The target was a class I SAM-dependent methyltransferase from Bacillales.

Target sequence: MPQDTETERVDLTAMPYADETFDAVICSHVLEHITEDHKAMTELCRVLKPGGWSILQVPIALNFEEILEDPTVTSPQARKEHFGQDDHVRIYNRKGFVGRLEAAGFHIVLFNLAEKYGVEEANLYGLSEKDTLYIGTKKTVPAQ

Starting nanobody binder, numbered sequentially along the chain: EVQLVESGGGLVQAGGSLRLSCVASGITHHLILTAWYRQPPGNERDWVATIIVELLFYADSVKGRFTVSRDNAKNTLYLQMNSLEPEDTATYYCWDYYKKIWGQGTLVTVSS

The two are predicted to dock like this:
């Protein structure tokens, strides 16, 4: 069964669900708030069944060569200055976001809807010319 | 403004096939993030299949028997159901993830 994760009611770094519980997981605009995003990503992959899918969305800085992160920046004021929002703990770049998800066990497929269907159609879904849809999959293990 | 209308349901014997359609009206774009769900009599809705752009995902109970396809020119999503079993009896719904809307459903009854 597909499930939307709610960031503020469930600790994504230690979710109260068994392994391989869900057919699908949608995690949108959550991971940029989580200090230990590696743990959350591992948990998201853990609760997903083999052959399951996920939609994983965060704000992406396309012009960054690396993820912008500083664990010493802990106050809301410092976070607003460094990350643009007082409750964000990082700014992802594309390569870094995908790399962390792959390390957690996802296969990531990217679609640029504007490239595939045109800018006007992508805009209907709230996506601009440069926006990317991130789809994570978990490999199906053959039974036998 | 945006509506999803399922059709193609009916009565079929076990082992038979049906093809369901989900037509989107009020839009000028493709059904990019769309799913099929079903609600067996007296039960909650269960996920059946999802199409995400070009990727297809199926519940274990329907893998190998059901196939999702999309005709972008007609704004129509299809569910081809083969080797139907009585346990497939349900009202089938399509769901659009972006608009967060359901269709009205189409009833499939599989007799033994």
């Amino acid at each position: 069964m597909p499930q939307d994760t709610e960031t503020e009611r469930v600790d994504l770094t230690a979710m109260p669900y068994a392994d391989e519980t869900f057919d699908a997981v949608i995690c949108s605009h959550v991971l940029e708030h989580i200090t230990e995003d590696h743990k959350a990503m591992t948990e998201l992959c853990r609760v997903l069944k083999p052959g399951g899918w996920s939609i994983l969305q965060v704000p992406i800085a396309l012009n960054f060569e690396e993820i912008l992160e500083d664990p010493t920046v802990t106050s809301p004021q410092a976070r607003k200055e460094h990350f643009g929002q007082d409750d964000h703990v990082r700014i992802y770049n594309r390569k870094g976001f995908v790399g962390r998800l792959e390390a957690a066990g996802f296969h990531i497929v990217l679609f640029n809807l504007a490239e595939k269907y045109g800018v006007e159609e992508a805009n209907l879904y709230g996506l601009s010319e440069k926006d990317t849809l991130y789809i994570g999959t978990k490999k199906t293990v053959p039974a036998q | 403004e945006v509506q999803l209308v399922e059709s193609g349901g009916g009565l079929v014997q076990a082992g038979g096939s049906l093809r369901l359609s989900c037509v989107a009206s009020g839009i000028t774009h493709h059904l990019i993030l769309t799913a099929w769900y079903r609600q067996p009599p007296g039960n909650e809705r269960d996920w059946v299949a999802t199409i995400i752009v070009e990727l297809l995902f199926y519940a274990d109970s329907v893998k190998g028997r059901f196939t999702v396809s999309r005709d972008n020119a007609k704004n129509t999503l299809y569910l081809q159901m083969n080797s139907l079993e009585p346990e497939d009896t349900a009202t089938y719904y399509c769901w659009d993830y972006y608009k967060k809307i359901w269709g009205q459903g189409t009833l499939v009854t599989v007799s033994s």

Every structure and binding outcome described here was predicted by computation rather than measured.

The first variant, Y98M in CDR3 of the binder, left predicted binding essentially unchanged. Methionine packed against target Y125 as tyrosine had, suggesting that this contact did not require an aromatic ring. The starting design remained the current lead.

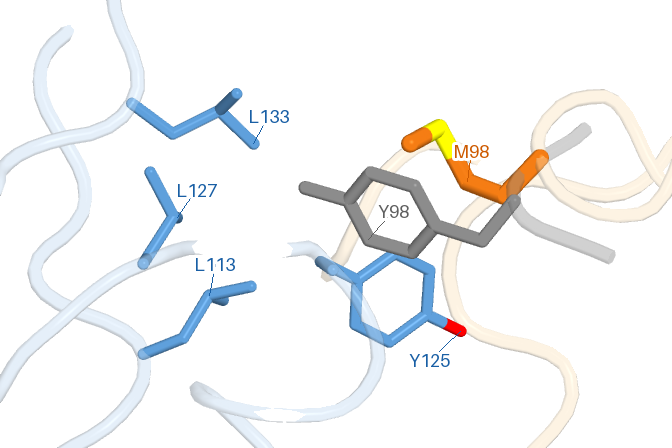
Y98M near target Y125 and L133, with the old side chain in gray, the new one in orange and target residues in blue. Dashes in these pictures mark polar contacts in a single prediction; only those that persist from model to model count as bonds in the text.

The CDR1 replacement I32Y was predicted to impair binding severely. Isoleucine had rested against target Y117 and Y125, whereas the tyrosine variant could not be placed reliably on the target. A large ring may not have fitted beside these helical residues, and it was not retained.

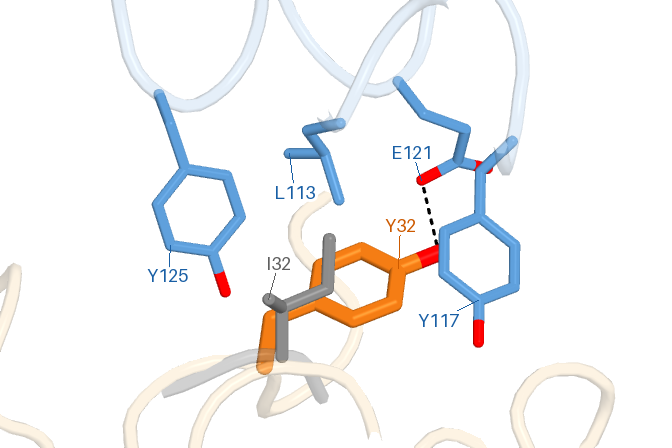
I32Y with target Y117, E121 and Y125.

With I52M in CDR2, the binder underperformed greatly in silico. I52 had packed against W53 and I135, both on target strands, and no dependable complex emerged with methionine. As both side chains are hydrophobic, the compact, branched shape of isoleucine probably mattered.

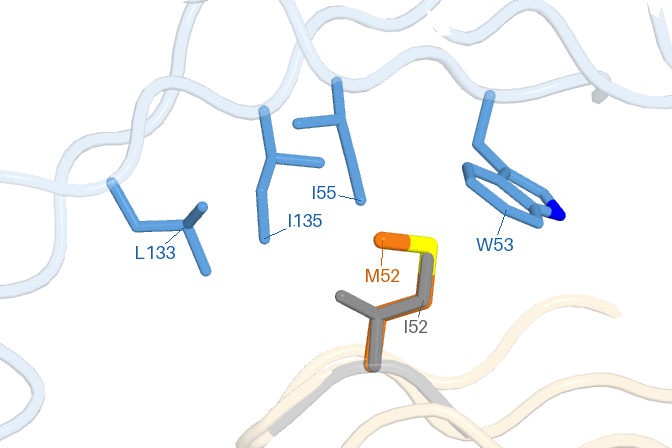
I52M with target W53, I55 and I135.

At the same position, I52S gave a much poorer predicted binder. The binding mode again became uncertain. Small, polar serine presumably could not supply the nonpolar surface that isoleucine had presented to target W53 and I135, and the current lead kept I52.

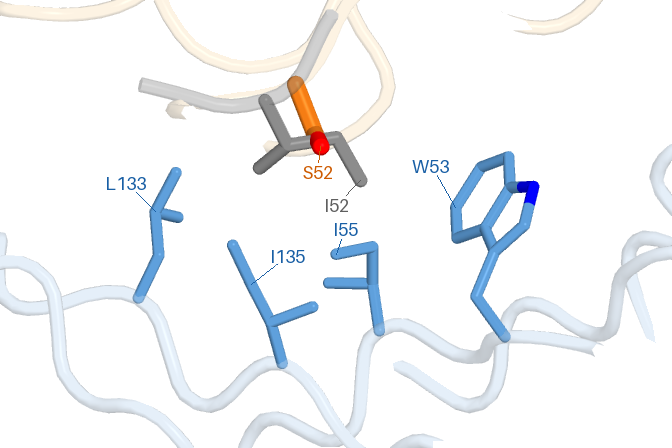
I52S with target W53, I55 and I135.

The CDR2 replacement F57M was computed to be neutral. Methionine preserved the packing of phenylalanine on target W53 and T137 and also reached target G51. Other contacts shifted: binder L33 gained target W53 while binder T50 lost it, and binder W47 moved from target D23 to G51. These gains and losses may have cancelled, and the variant was set aside.

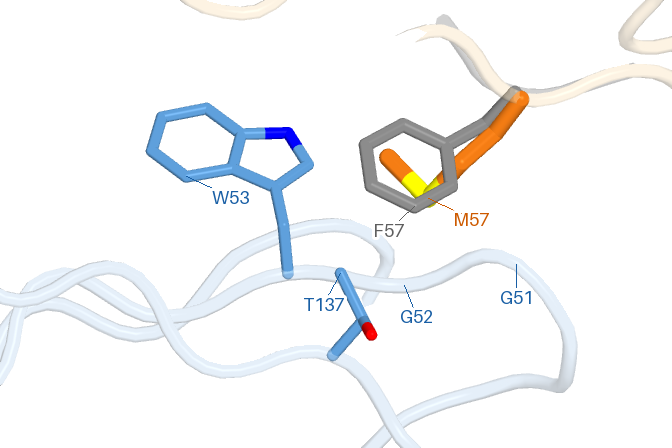
F57M with target G51, W53 and T137, the old binder superimposed on the new pose.

Y97S in CDR3 made no appreciable difference in silico. Tyrosine had packed against target I26 and I55, whereas serine only grazed target Y125. Binder R70 also lost its hydrogen bond to target Y117, while binder L33 gained contact with target W53. The ring at position 97 thus appeared dispensable in this setting, although the current lead kept it.

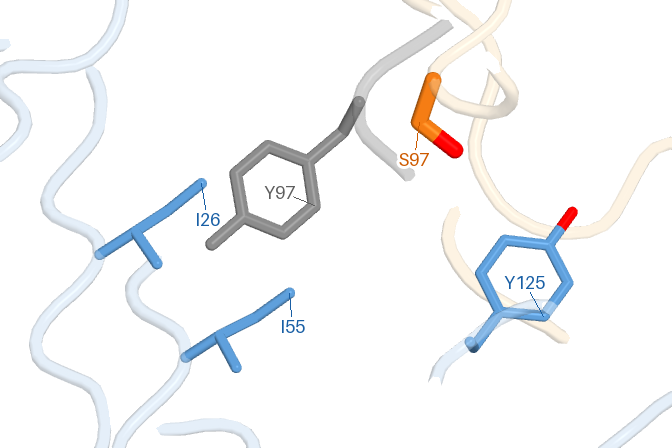
Y97S with target I26, I55 and Y125.

A variant combining L33F in CDR1 with Y98M was predicted to improve binding. Leucine had only brushed target L133, but phenylalanine packed against target W53, I55, Y125 and L133, plausibly filling an underused hydrophobic space between the strands and the helix. M98 kept target Y125 and added I26 and I55, and binder W102 gained target P2. Since Y98M alone had been neutral, L33F was probably needed for the gain, though whether it would have sufficed alone was untested. This variant became the current lead.

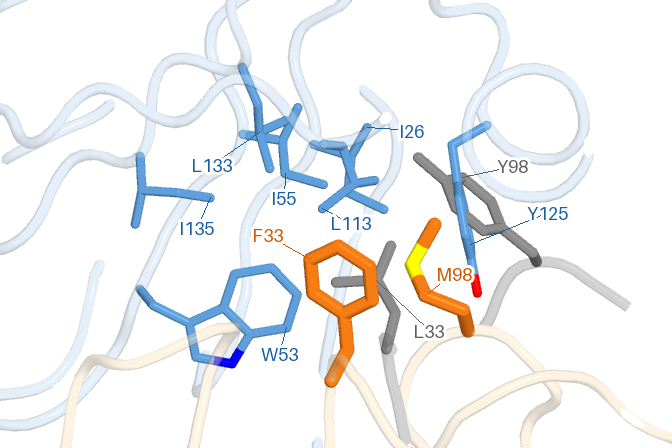
L33F and Y98M with target I26, W53, I55, Y125 and L133.

The M98W variant was expected to be a weaker binder than the current lead. Tryptophan retained target Y125 but lost I26 and I55, and binder F33 lost its packing on target W53. The rigid, bulky indole may have fitted less well beside F33 than flexible methionine, which was kept.

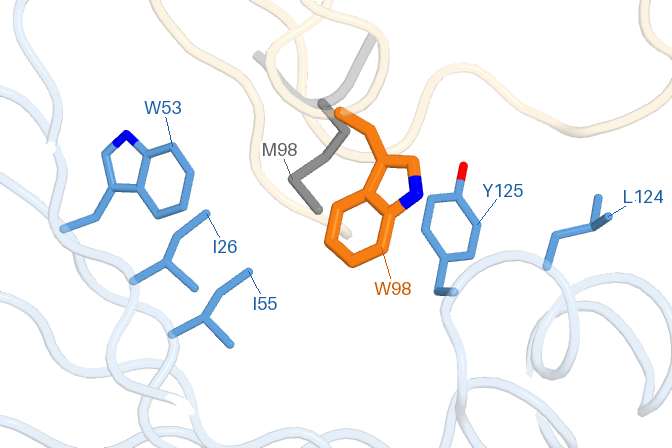
M98W with target I26, W53, I55 and Y125.

Predicted binding was about the same after T50S in CDR2. Threonine had made only marginal contact with target W53, and serine made no persistent contact, so the missing methyl group probably contributed little. Elsewhere, binder Y37 gained a hydrogen bond to target D23, and binder F57 regained target W53. The replacement was not carried forward.

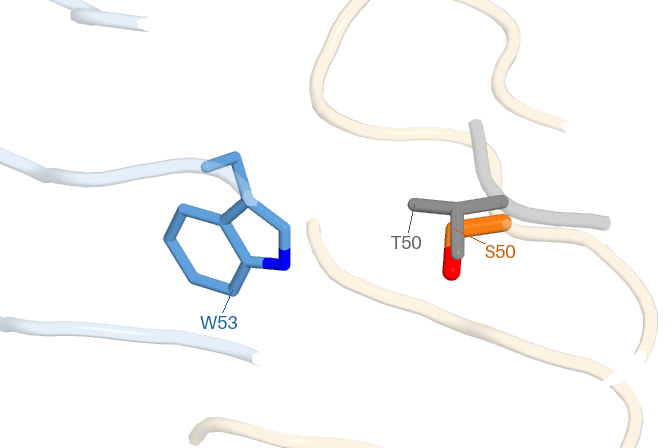
T50S with target W53.

L55I, also in CDR2, was computed to be highly unfavorable. Leucine had packed against V109, F111 and I135 on the target strands, and its isomer yielded no trustworthy pose. Isoleucine branches closer to the backbone, which may have disturbed either the packing or the loop conformation. L55 was retained.

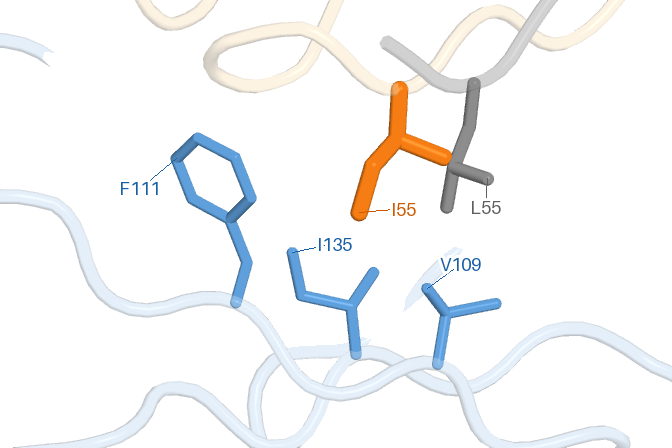
L55I with target V109, F111 and I135.

F57M, now made alongside F33 and M98, outperformed the current lead in silico. Phenylalanine had packed only on target T137, while methionine also reached target G51, and binder Y37 formed a hydrogen bond to target D23. A flexible chain may have suited this strand and loop surface better. However, the G51 contact and the hydrogen bond had each appeared earlier without benefit, so the contacts explained the gain only partly. The variant became the current lead.

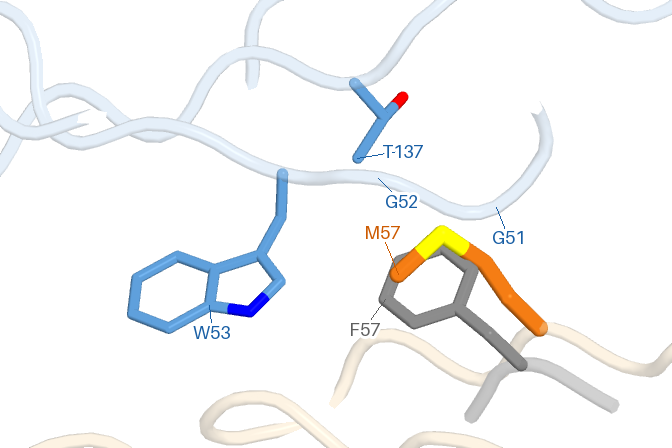
F57M with target G51, W53 and T137.

Introducing L55Y produced a far poorer predicted binder. In the current lead, leucine touched target V109, F111, I135 and T137 only lightly, yet the tyrosine variant had no reliable placement. Together with L55I, this suggested that the position depended on the shape of leucine even when its contacts were light, and the replacement was discarded.

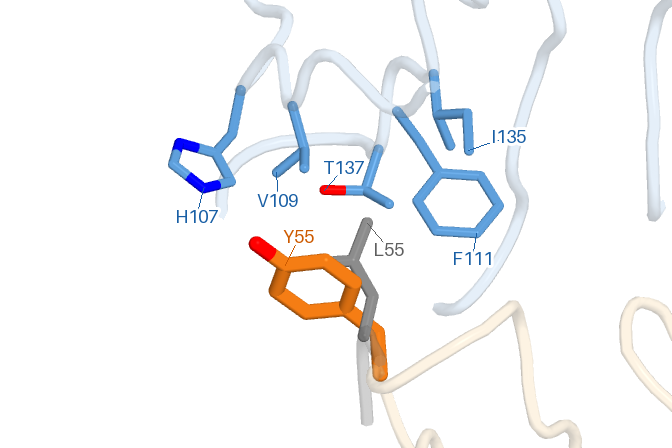
L55Y with target V109, F111, I135 and T137.

The paired replacements I52L and Y97S were predicted to impair binding. L52 still packed on target W53 and I135, while S97 kept target W53 but lost the contact tyrosine had made with target A24. Binder M57 also lost target G51, and binder M98 lost target I55. The earlier neutrality of Y97S pointed toward I52L as the cause, but Y97 had since changed partners, so the effects could not be separated. Neither was adopted.

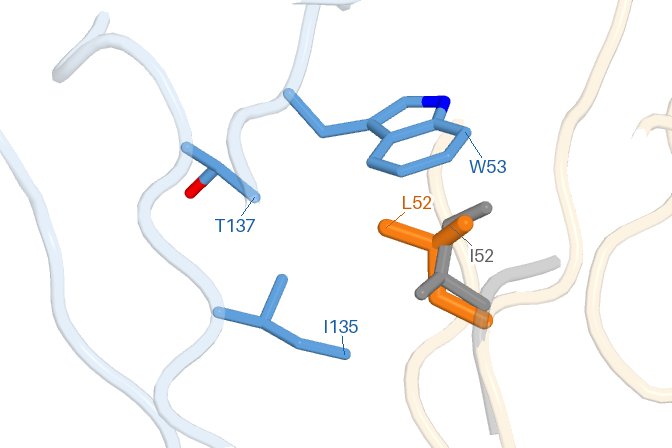
I52L with target W53, I135 and T137.

Combining I52Y with M98W gave a variant expected to be a much weaker binder. No credible complex was obtained to replace the packing of I52 on target W53 and I135, or of M98 on target I26, I55 and Y125. M98W alone had caused a smaller setback in an earlier lead, so crowding by tyrosine at position 52 probably added to the loss. Both were dropped.

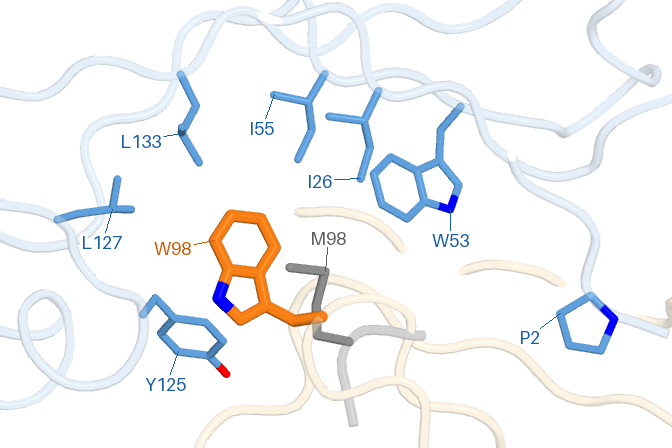
M98W with target I26, W53, I55 and Y125.

The CDR3 replacement K99R was computed to be favorable. Lysine had formed a hydrogen bond to target Y125, whereas arginine kept the positive charge but made no lasting target contact, and binder M98 lost target I55. These changes did not account for the predicted gain. The variant became the current lead.

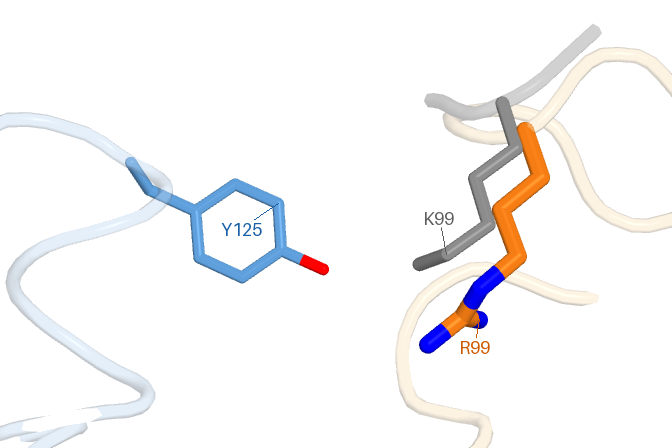
K99R with target Y125.

The best design overall carried L33F, F57M, Y98M and K99R. It was a far better predicted binder than the starting design, and its interface was modelled with confidence.

Final binder sequence: EVQLVESGGGLVQAGGSLRLSCVASGITHHLIFTAWYRQPPGNERDWVATIIVELLMYADSVKGRFTVSRDNAKNTLYLQMNSLEPEDTATYYCWDYMRKIWGQGTLVTVSS

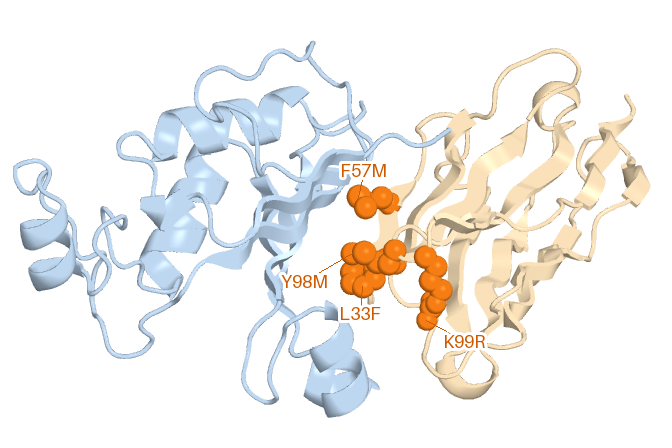
The final complex, with the target in pale blue, the binder in pale orange and side chains differing from the start as orange spheres.

Overall, the predictions favored well-fitted hydrophobic side chains across the target strands around W53 and the adjoining helix. On the binder, this meant phenylalanine at position 33 against target W53, Y125 and L133, accompanied by flexible methionine at 98. They also favored isoleucine at 52 against target W53 and I135, leucine at 55 against target V109, and isoleucine at 32 beside target Y117. With F33 and M98 present, methionine was preferred at 57, near target G51 and T137. Arginine was preferred at 99 for reasons that remained unclear.

Polar contacts in the final model included a salt bridge from binder E54 to target K116 and hydrogen bonds from binder H30, Y37 and R70 to target E121, D23 and Y117, respectively, although these positions were never varied. Serine was tolerated at binder position 50 and, in the starting design, at 97. The predictions argued against tyrosine at 32 or 55, tryptophan at 98, and departures from I52 or L55, even to hydrophobic residues of similar size.